Q: How does an antibody grip a surface where acidic and basic side chains sit close together on exposed strands, next to loops that offer backbone hydrogen bonds? The target is a thioesterase domain-containing protein from Desulfovibrio, and the binder is an antibody Fv.

The target sequence is: MNDYLTAVMRDTQDVNPVLNHLGIRVEQAENGTARLRLDASEHVAQGAGMTAGGIIATLLDEAMAHAVLSALNGHTRTATIDMHVQYLSGVRPGTVLHAEAQVVKNGSSIAFVRAQATTPQGKVAATATASFFLS

The starting Fv is: VH: QVQLVQSGAEVAKPGTSVKLSCKASGYTSTNYSVQWVKQRPGQGLEWIGTIDPADGVIGYAQKFQGKATLTADKSSKTVYMHLSSLASEDSAVYYCARLDLLLGVQREYWGQGTSVTVSS VL: DIVMTQSHLSMSTSLGDPVSITCKASQDIGGNVAWYQQKPGQSPRRLIYSASIRAIGVPDRFTGSGAGTDFTFTISSVQAEDLAVYYCQQNFDTEVTFGGGTKLEIK

In silico complex, binder last:
Amino acid sequence: MNDYLTAVMRDTQDVNPVLNHLGIRVEQAENGTARLRLDASEHVAQGAGMTAGGIIATLLDEAMAHAVLSALNGHTRTATIDMHVQYLSGVRPGTVLHAEAQVVKNGSSIAFVRAQATTPQGKVAATATASFFLS
Amino acid sequence: QVQLVQSGAEVAKPGTSVKLSCKASGYTSTNYSVQWVKQRPGQGLEWIGTIDPADGVIGYAQKFQGKATLTADKSSKTVYMHLSSLASEDSAVYYCARLDLLLGVQREYWGQGTSVTVSS
Amino acid sequence: DIVMTQSHLSMSTSLGDPVSITCKASQDIGGNVAWYQQKPGQSPRRLIYSASIRAIGVPDRFTGSGAGTDFTFTISSVQAEDLAVYYCQQNFDTEVTFGGGTKLEIK
């Protein structure tokens, strides 16, 4: 069990300011998986009126990071090394976007993770893969 | 595996309301949504709205705004649809459908449908 | 609203023949299309999602293709149990819409 993960999943959390700023919540993080939620409202829309791609990338990165944190074995910290995002479909404001992430390989120094972001209607907005440093 | 069981047929008078239920059994997924779909006799499928029990109502079709209200009870794995101010055009079969949004695989389950008949 | 148009209300085919059903979206929706089968007296069943991905347990004879505004659902070799109405559906928007349906008749 990770004290950070317990704190970040509280109804009101003060341990991850970027999540609060963007309207992202950690709904679940355990056993090398995580699920995060983005309130895809107007505050995260870009100039053409769609949810900003960088915000979706942040949602995916945070989902993958929380999956890694939920499976730390002998390590206490993690950091993103690289991330590849494929944007498959735009997301209009006024919905929620869920990201699910799963650790694919929990190596001795590097974890490899995948994620996808979906709407409740089943639209796949984006997918990602990444590697994370373990320390 | 997952089965959706909907409440039984309803016969109602114009101007009244009904509340339909859709209960899931045998499921373990926590990332899912439920949609409701209307089908009048001999006609096509109409989407009513979608609810995510963790997040609340996602949206309604404009035609059903004010007509249908979706709610959920997570502990009983049951979703409800309330239809208000019933009129003859509300006579239809109403389906619920659950979409499980698992990483890499989507699974969709449909209830058996509930017939609503509005008659004087 | 995104309108999904199936131009044929019905189609007739013979056992073993291929058949294709088309659906046109009123705007570009990428690959955000599903195809549903509804057999007489039964609930709908999703066969295809994301334009071309077969749902679990759907036979290989069912395929989907297309992107943007034009989508096609194909049965490569029609079987007797394929008698049904087929609907396209878009899930690009929060407000989901279905096509009007195409009834497949088997002779």

A: It has to match charges locally while finding nonpolar patches to rest against. The structures and binding effects described here all come from computation, not measurement. H: and L: mark the binder's heavy and light chains, unprefixed residues are the target's, and numbering runs sequentially along each chain.

At the start, the heavy chain meets the strands around Arg35, Arg37 and Gln116, and both chains touch the loop from Pro120 to Lys123. Each step is compared with the reference, the best design so far.

Q: Is the variant with L:asparagine 91 to leucine predicted to bind more strongly?

A: No, it is predicted to bind far more weakly. L:Asn91, in CDR-L3, lies against Gln121 and hydrogen-bonds to its backbone. With leucine, no reliable binding arrangement emerges. A branched hydrocarbon probably sits poorly beside this polar backbone, and the starting design remains the reference.

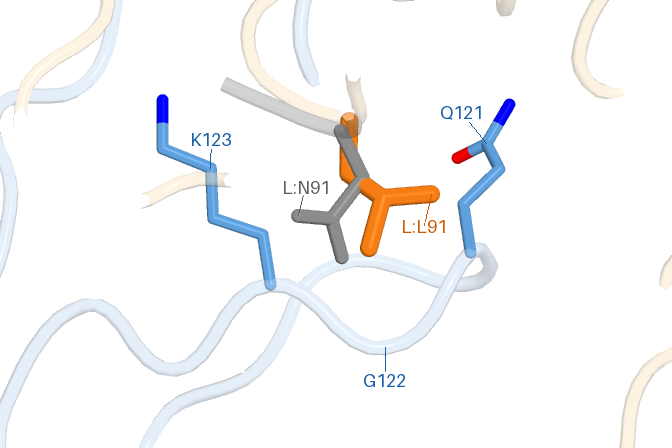
L:asparagine 91 to leucine beside Gln121, Gly122 and Lys123, with the old side chain gray, the new one orange and target residues blue. Throughout, dashed lines are the polar contacts of just the one model drawn; the text counts only contacts that most of the models share.

Q: Does H:leucine 101 to tyrosine, together with L:phenylalanine 92 to glycine, compromise recognition?

A: Yes, predicted recognition is badly compromised, so neither is kept. H:Leu101 in CDR-H3 only grazes the region around Thr118 and Pro120, while the backbone of L:Phe92 bonds to Lys123. The variant cannot be placed with confidence. Tyrosine might crowd the interface, or glycine might loosen CDR-L3, but the effects cannot be separated.

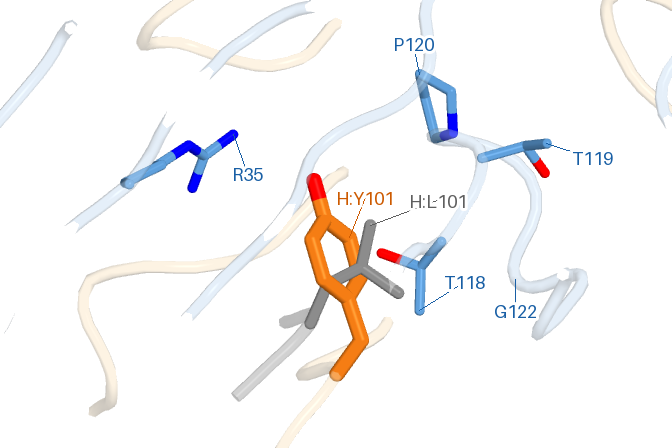
H:leucine 101 to tyrosine near Arg35, Thr118 and Pro120.

Q: How does H:aspartate 52 to tyrosine compare with the reference in predicted affinity?

A: It outperforms the reference in the prediction and takes its place. H:Asp52, in CDR-H2, hardly reaches His98. Tyrosine rests against both His98 and Pro120 and hydrogen-bonds to Arg35. Its ring plausibly fills an underused space while still offering a polar group to the arginine.

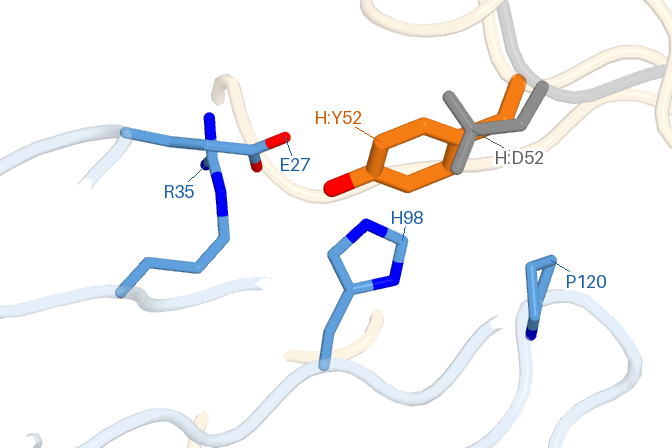
H:aspartate 52 to tyrosine among Glu27, Arg35, His98 and Pro120.

Q: Should H:aspartate 55 to serine plus H:leucine 103 to isoleucine be considered a gain-of-binding variant?

A: Yes, the computed gain is large, and this becomes the reference. In CDR-H2, H:Ser55 gives up a salt bridge to Arg37 but bonds to it through the backbone, keeps a hydrogen bond to His98, and removes a negative charge near Glu27. In CDR-H3, H:Ile103 still touches Arg114 and Gln116, while trading Gln102 and Ala115 for Glu100 and Ala101.

Nearby, H:Thr50 replaces H:Ile58 against Pro120, and H:Val57 meets Val96. Isoleucine's earlier branch may fit the strands better, though neither swap can be credited alone.

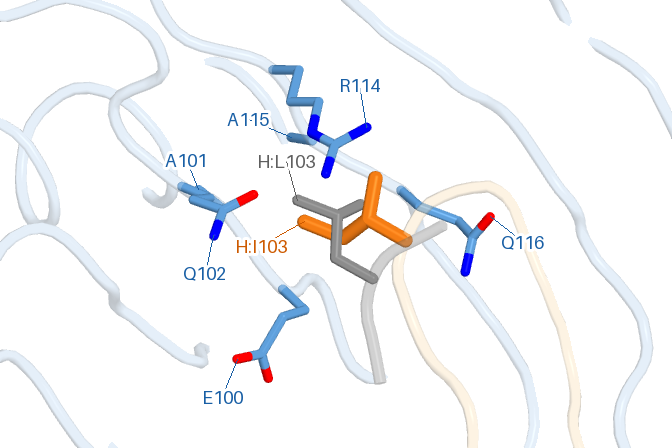
H:leucine 103 to isoleucine beside Glu100 to Gln102 and Arg114 to Gln116.

Q: Is a variant with H:serine 33 to phenylalanine, H:isoleucine 103 to valine and L:asparagine 32 to phenylalanine a stronger binder?

A: No, it is modelled as much weaker and is dropped. In the reference, H:Ser33 in CDR-H1 bonds to the Pro120 backbone, and L:Asn32 in CDR-L1 bonds to Ser89. Phenylalanine side chains can make neither bond, and valine shortens the reach of H:Ile103 toward the strands. With no dependable model of the complex, the cause stays open.

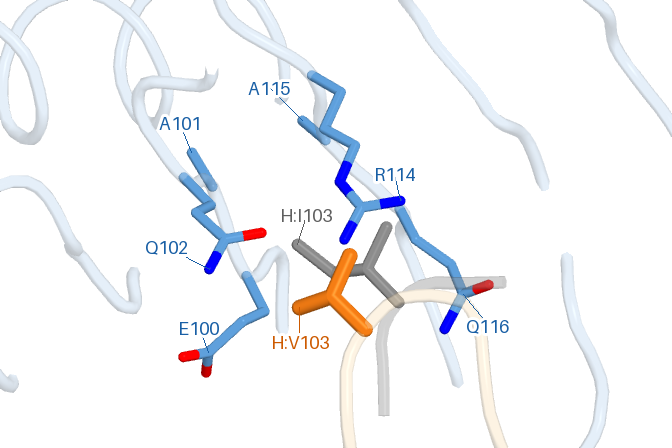
H:isoleucine 103 to valine, laid onto the earlier design's pose, near Glu100, Arg114 and Gln116.

Q: Is H:serine 33 to valine, by itself, predicted to strengthen binding?

A: No, predicted binding is far weaker, so serine stays. Valine loses the hydrogen bond to the Pro120 backbone and only skims that loop. H:Thr50 and H:Tyr52 also lose contact with Pro120, which suggests that a small polar residue here lets its neighbours settle around the proline.

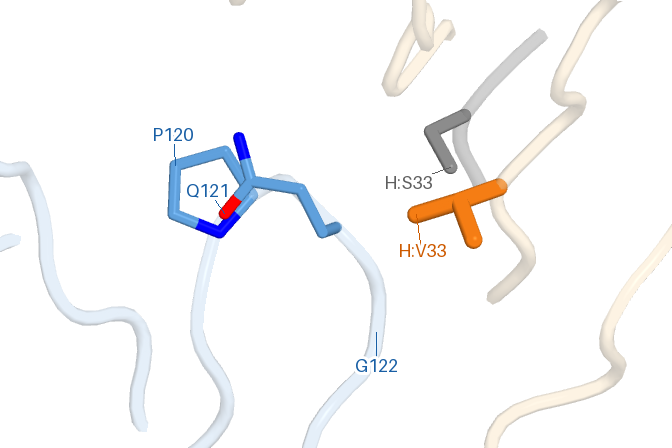
H:serine 33 to valine facing Pro120, Gln121 and Gly122.

Q: Does H:leucine 99 to glutamine compromise recognition?

A: Yes, severely in the prediction, and the reference stands. H:Leu99 in CDR-H3 only brushes Pro120, Gln121 and Gly122, yet the glutamine variant finds no convincing fit. Such faint contacts don't explain the loss. Leucine may instead help hold the binder's own loops in shape.

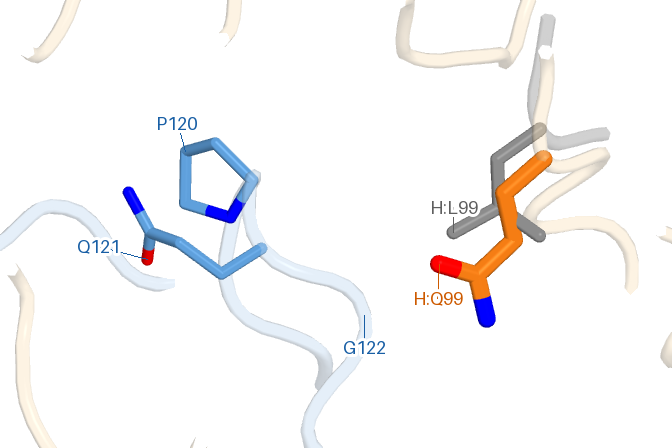
H:leucine 99 to glutamine near Pro120, Gln121 and Gly122.

Q: How does the combination of H:serine 55 to aspartate, H:glutamate 108 to methionine and L:phenylalanine 92 to tyrosine compare in affinity?

A: It is predicted to outperform the reference, and all three swaps carry forward. H:Asp55 regains its salt bridge with Arg37 and keeps the bond to His98, although it again sits near the like charge of Glu27. L:Tyr92 makes the same backbone bond to Lys123 as phenylalanine. Neither H:Glu108 nor H:Met108, in CDR-H3, steadily touches the target, while H:Leu101 now rests on Thr118.

No single swap is isolated, but aspartate's return hints that the earlier large gain does not depend on serine.

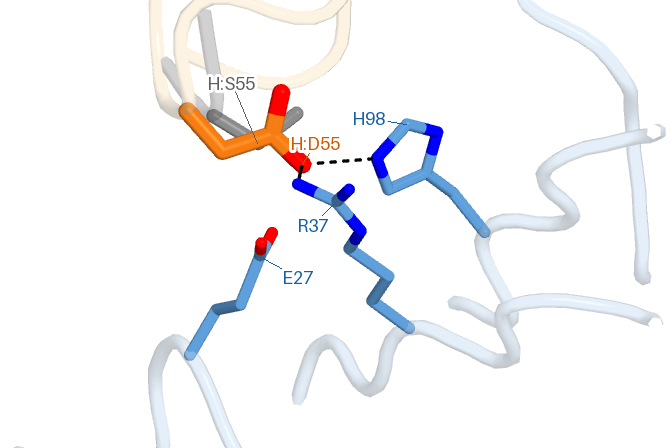
H:serine 55 to aspartate among Glu27, Arg37 and His98.

Q: Should H:leucine 99 to glutamate count as a gain-of-binding swap?

A: No, the computed loss is large, and leucine is retained. As with glutamine, light contact with the Pro120 loop gives way to an uncertain placement of the binder. Since both the neutral amide and the acid fare badly, lost hydrophobic character is a likelier cause than charge alone.

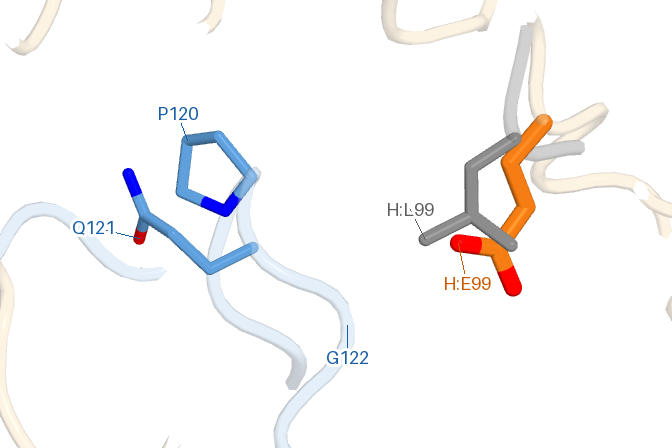
H:leucine 99 to glutamate, laid onto the earlier design's pose, near Pro120, Gln121 and Gly122.

Q: Does L:aspartate 93 to tryptophan make a stronger binder?

A: No, it is expected to bind about as well, and the reference is unchanged. L:Asp93 in CDR-L3 forms a salt bridge with Arg92. Tryptophan instead lies against Met50, Val91 and Arg92, while L:Asn91 loses its bond to Gly122. The added packing seems roughly to repay the lost polar contacts.

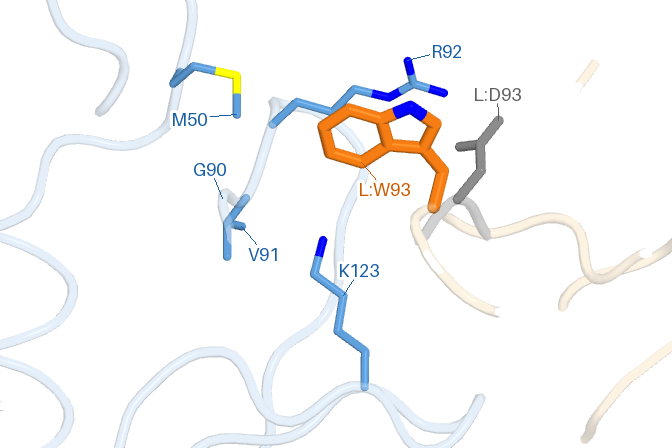
L:aspartate 93 to tryptophan beside Met50, Val91 and Arg92.

Q: Are H:tyrosine 52 to leucine, H:aspartate 55 to serine and H:isoleucine 103 to leucine together predicted to strengthen binding?

A: No, they are predicted to weaken it greatly, and none is adopted. H:Leu52 keeps Pro120 but loses Arg35 and His98, and H:Ser55 scarcely reaches Arg37. H:Leu103 shifts back to Gln102 and Ala115, and the backbone bond from H:Gly104 to Gln116 disappears. Serine also occurs in an earlier improved design, so the leucines are the more natural suspects, though this step cannot divide the blame.

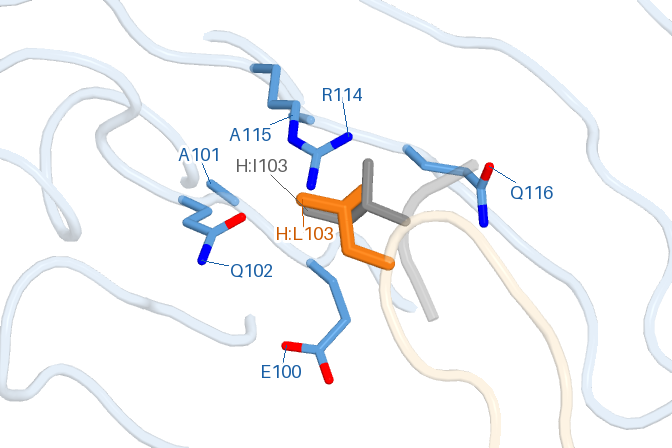
H:isoleucine 103 to leucine beside Glu100 to Gln102 and Arg114 to Gln116.

Q: Does pairing H:asparagine 31 to lysine with H:tyrosine 52 to leucine compromise recognition?

A: Yes, modelled recognition suffers greatly, and both are discarded. H:Asn31 in CDR-H1 touches Arg35 and hydrogen-bonds to Glu100. Lysine loses Glu100 and brings a positive charge close to Arg35. H:Leu52 contacts Val96, His98 and Pro120 but lacks tyrosine's bond to Arg35. Both swaps may therefore make the binder a poorer partner for that arginine.

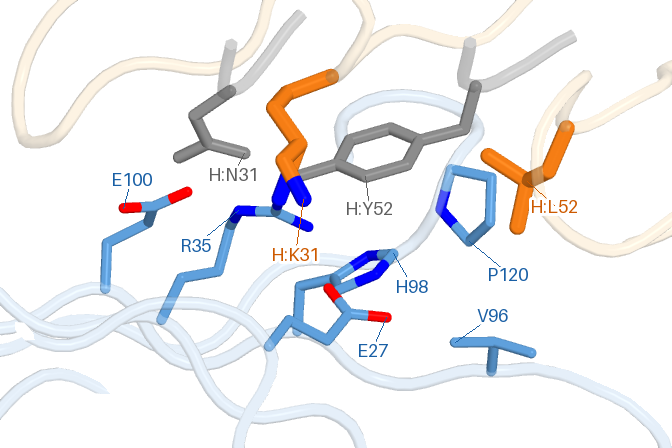
H:tyrosine 52 to leucine and H:asparagine 31 to lysine around Arg35, His98, Glu100 and Pro120.

Q: How does L:asparagine 91 to serine compare with the reference in affinity?

A: Its predicted affinity matches the reference closely, and asparagine stays. Serine still touches Gln121 but drops the bonds to the Gln121 and Gly122 backbone, while L:Tyr92 gains packing against Lys123. Those bonds thus look dispensable, and leucine's trouble here more likely reflects its shape or greasiness.

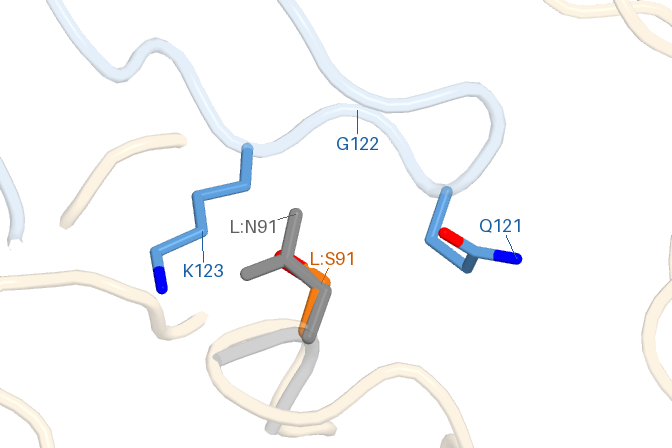
L:asparagine 91 to serine beside Gln121, Gly122 and Lys123.

Q: Should H:aspartate 55 to leucine with H:leucine 102 to aspartate be considered a gain in binding?

A: No, the pair loses heavily in predicted binding and is set aside. H:Leu55 touches Arg37 and Val96 but forfeits the salt bridge and the His98 bond. In CDR-H3, H:Asp102 loses leucine's backbone bond to Gln116 and lies near the negative Glu100. H:Tyr52 also lets go of Arg35. Lost polar pairing and new repulsion could both contribute.

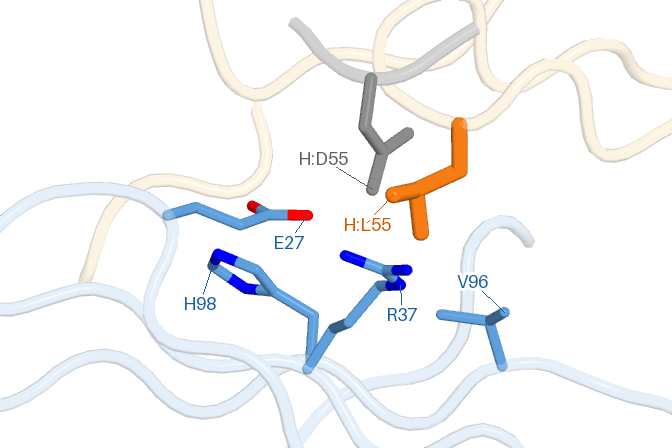
H:aspartate 55 to leucine among Glu27, Arg37, Val96 and His98.

Q: Do H:serine 33 to glutamate, H:tyrosine 52 to arginine and L:tyrosine 92 to proline make a stronger binder?

A: No, the prediction is far weaker, and the reference holds. No trustworthy complex emerges, so the reasons are conjecture. Glutamate may be too large for serine's place against Pro120, and arginine may repel Arg35 where tyrosine bonds to it. Proline could distort the backbone that meets Lys123.

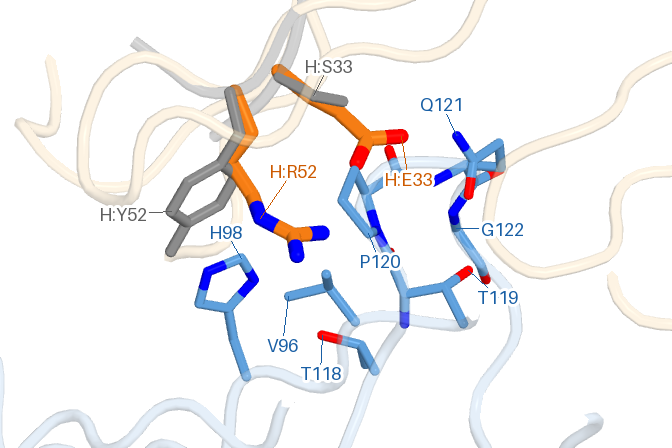
H:tyrosine 52 to arginine and H:serine 33 to glutamate, laid onto the earlier design's pose, near His98, Pro120 and Gln121.

Q: Is H:serine 33 to asparagine predicted to bind more strongly?

A: No, it is predicted to bind more weakly, so serine remains. Asparagine preserves the bond to the Pro120 backbone, which may be why the loss is milder than with valine. However, neither it nor H:Thr50 now nestles against the proline, and the bonds from H:Asn31 to Glu100 and H:Tyr52 to Arg35 vanish. The extra bulk probably displaces its neighbours.

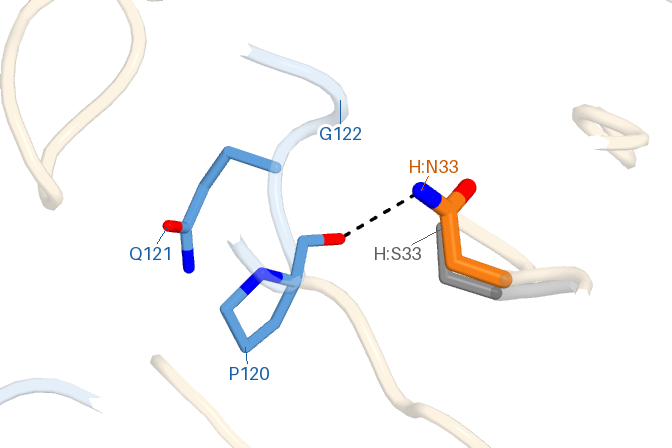
H:serine 33 to asparagine facing Pro120, Gln121 and Gly122.

Q: Which design comes out best overall?

A: It is the one carrying H:aspartate 52 to tyrosine, H:leucine 103 to isoleucine, H:glutamate 108 to methionine and L:phenylalanine 92 to tyrosine. It is predicted to bind far better than the start, with a confidently modelled interface.

Its sequence is: VH: QVQLVQSGAEVAKPGTSVKLSCKASGYTSTNYSVQWVKQRPGQGLEWIGTIYPADGVIGYAQKFQGKATLTADKSSKTVYMHLSSLASEDSAVYYCARLDLLIGVQRMYWGQGTSVTVSS VL: DIVMTQSHLSMSTSLGDPVSITCKASQDIGGNVAWYQQKPGQSPRRLIYSASIRAIGVPDRFTGSGAGTDFTFTISSVQAEDLAVYYCQQNYDTEVTFGGGTKLEIK

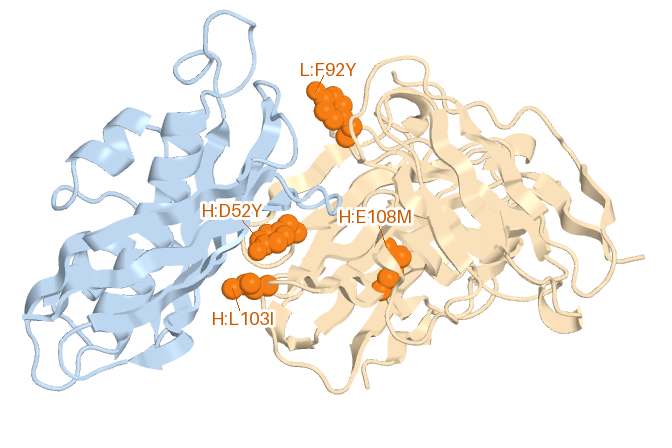
The whole final complex, with the target pale blue, the binder pale orange and side chains that differ from the start as orange spheres.

Q: What does this target want from a binder?

A: The predictions favor a close fit around Pro120, with small, polar H:Ser33 bonding to its backbone and aromatic H:Tyr52 spanning Pro120, His98 and Arg35. That tyrosine is the only swap shown to help on its own. Along the strands, they favor neutral H:Asn31 by Arg35 and Glu100, acidic H:Asp55 by Arg37, and branched, nonpolar H:Ile103, though this evidence comes from combined swaps and H:Ser55 is also workable.

The light chain has some latitude: asparagine or serine serves at L:91, aspartate or tryptophan at L:93, and either phenylalanine or tyrosine at L:92 preserves the backbone bond to Lys123.

The predictions argue against enlarging H:Ser33, making H:Leu99 polar or putting leucine at L:91. More tentatively, they discourage adding positive charge beside Arg35 or negative charge beside Glu100.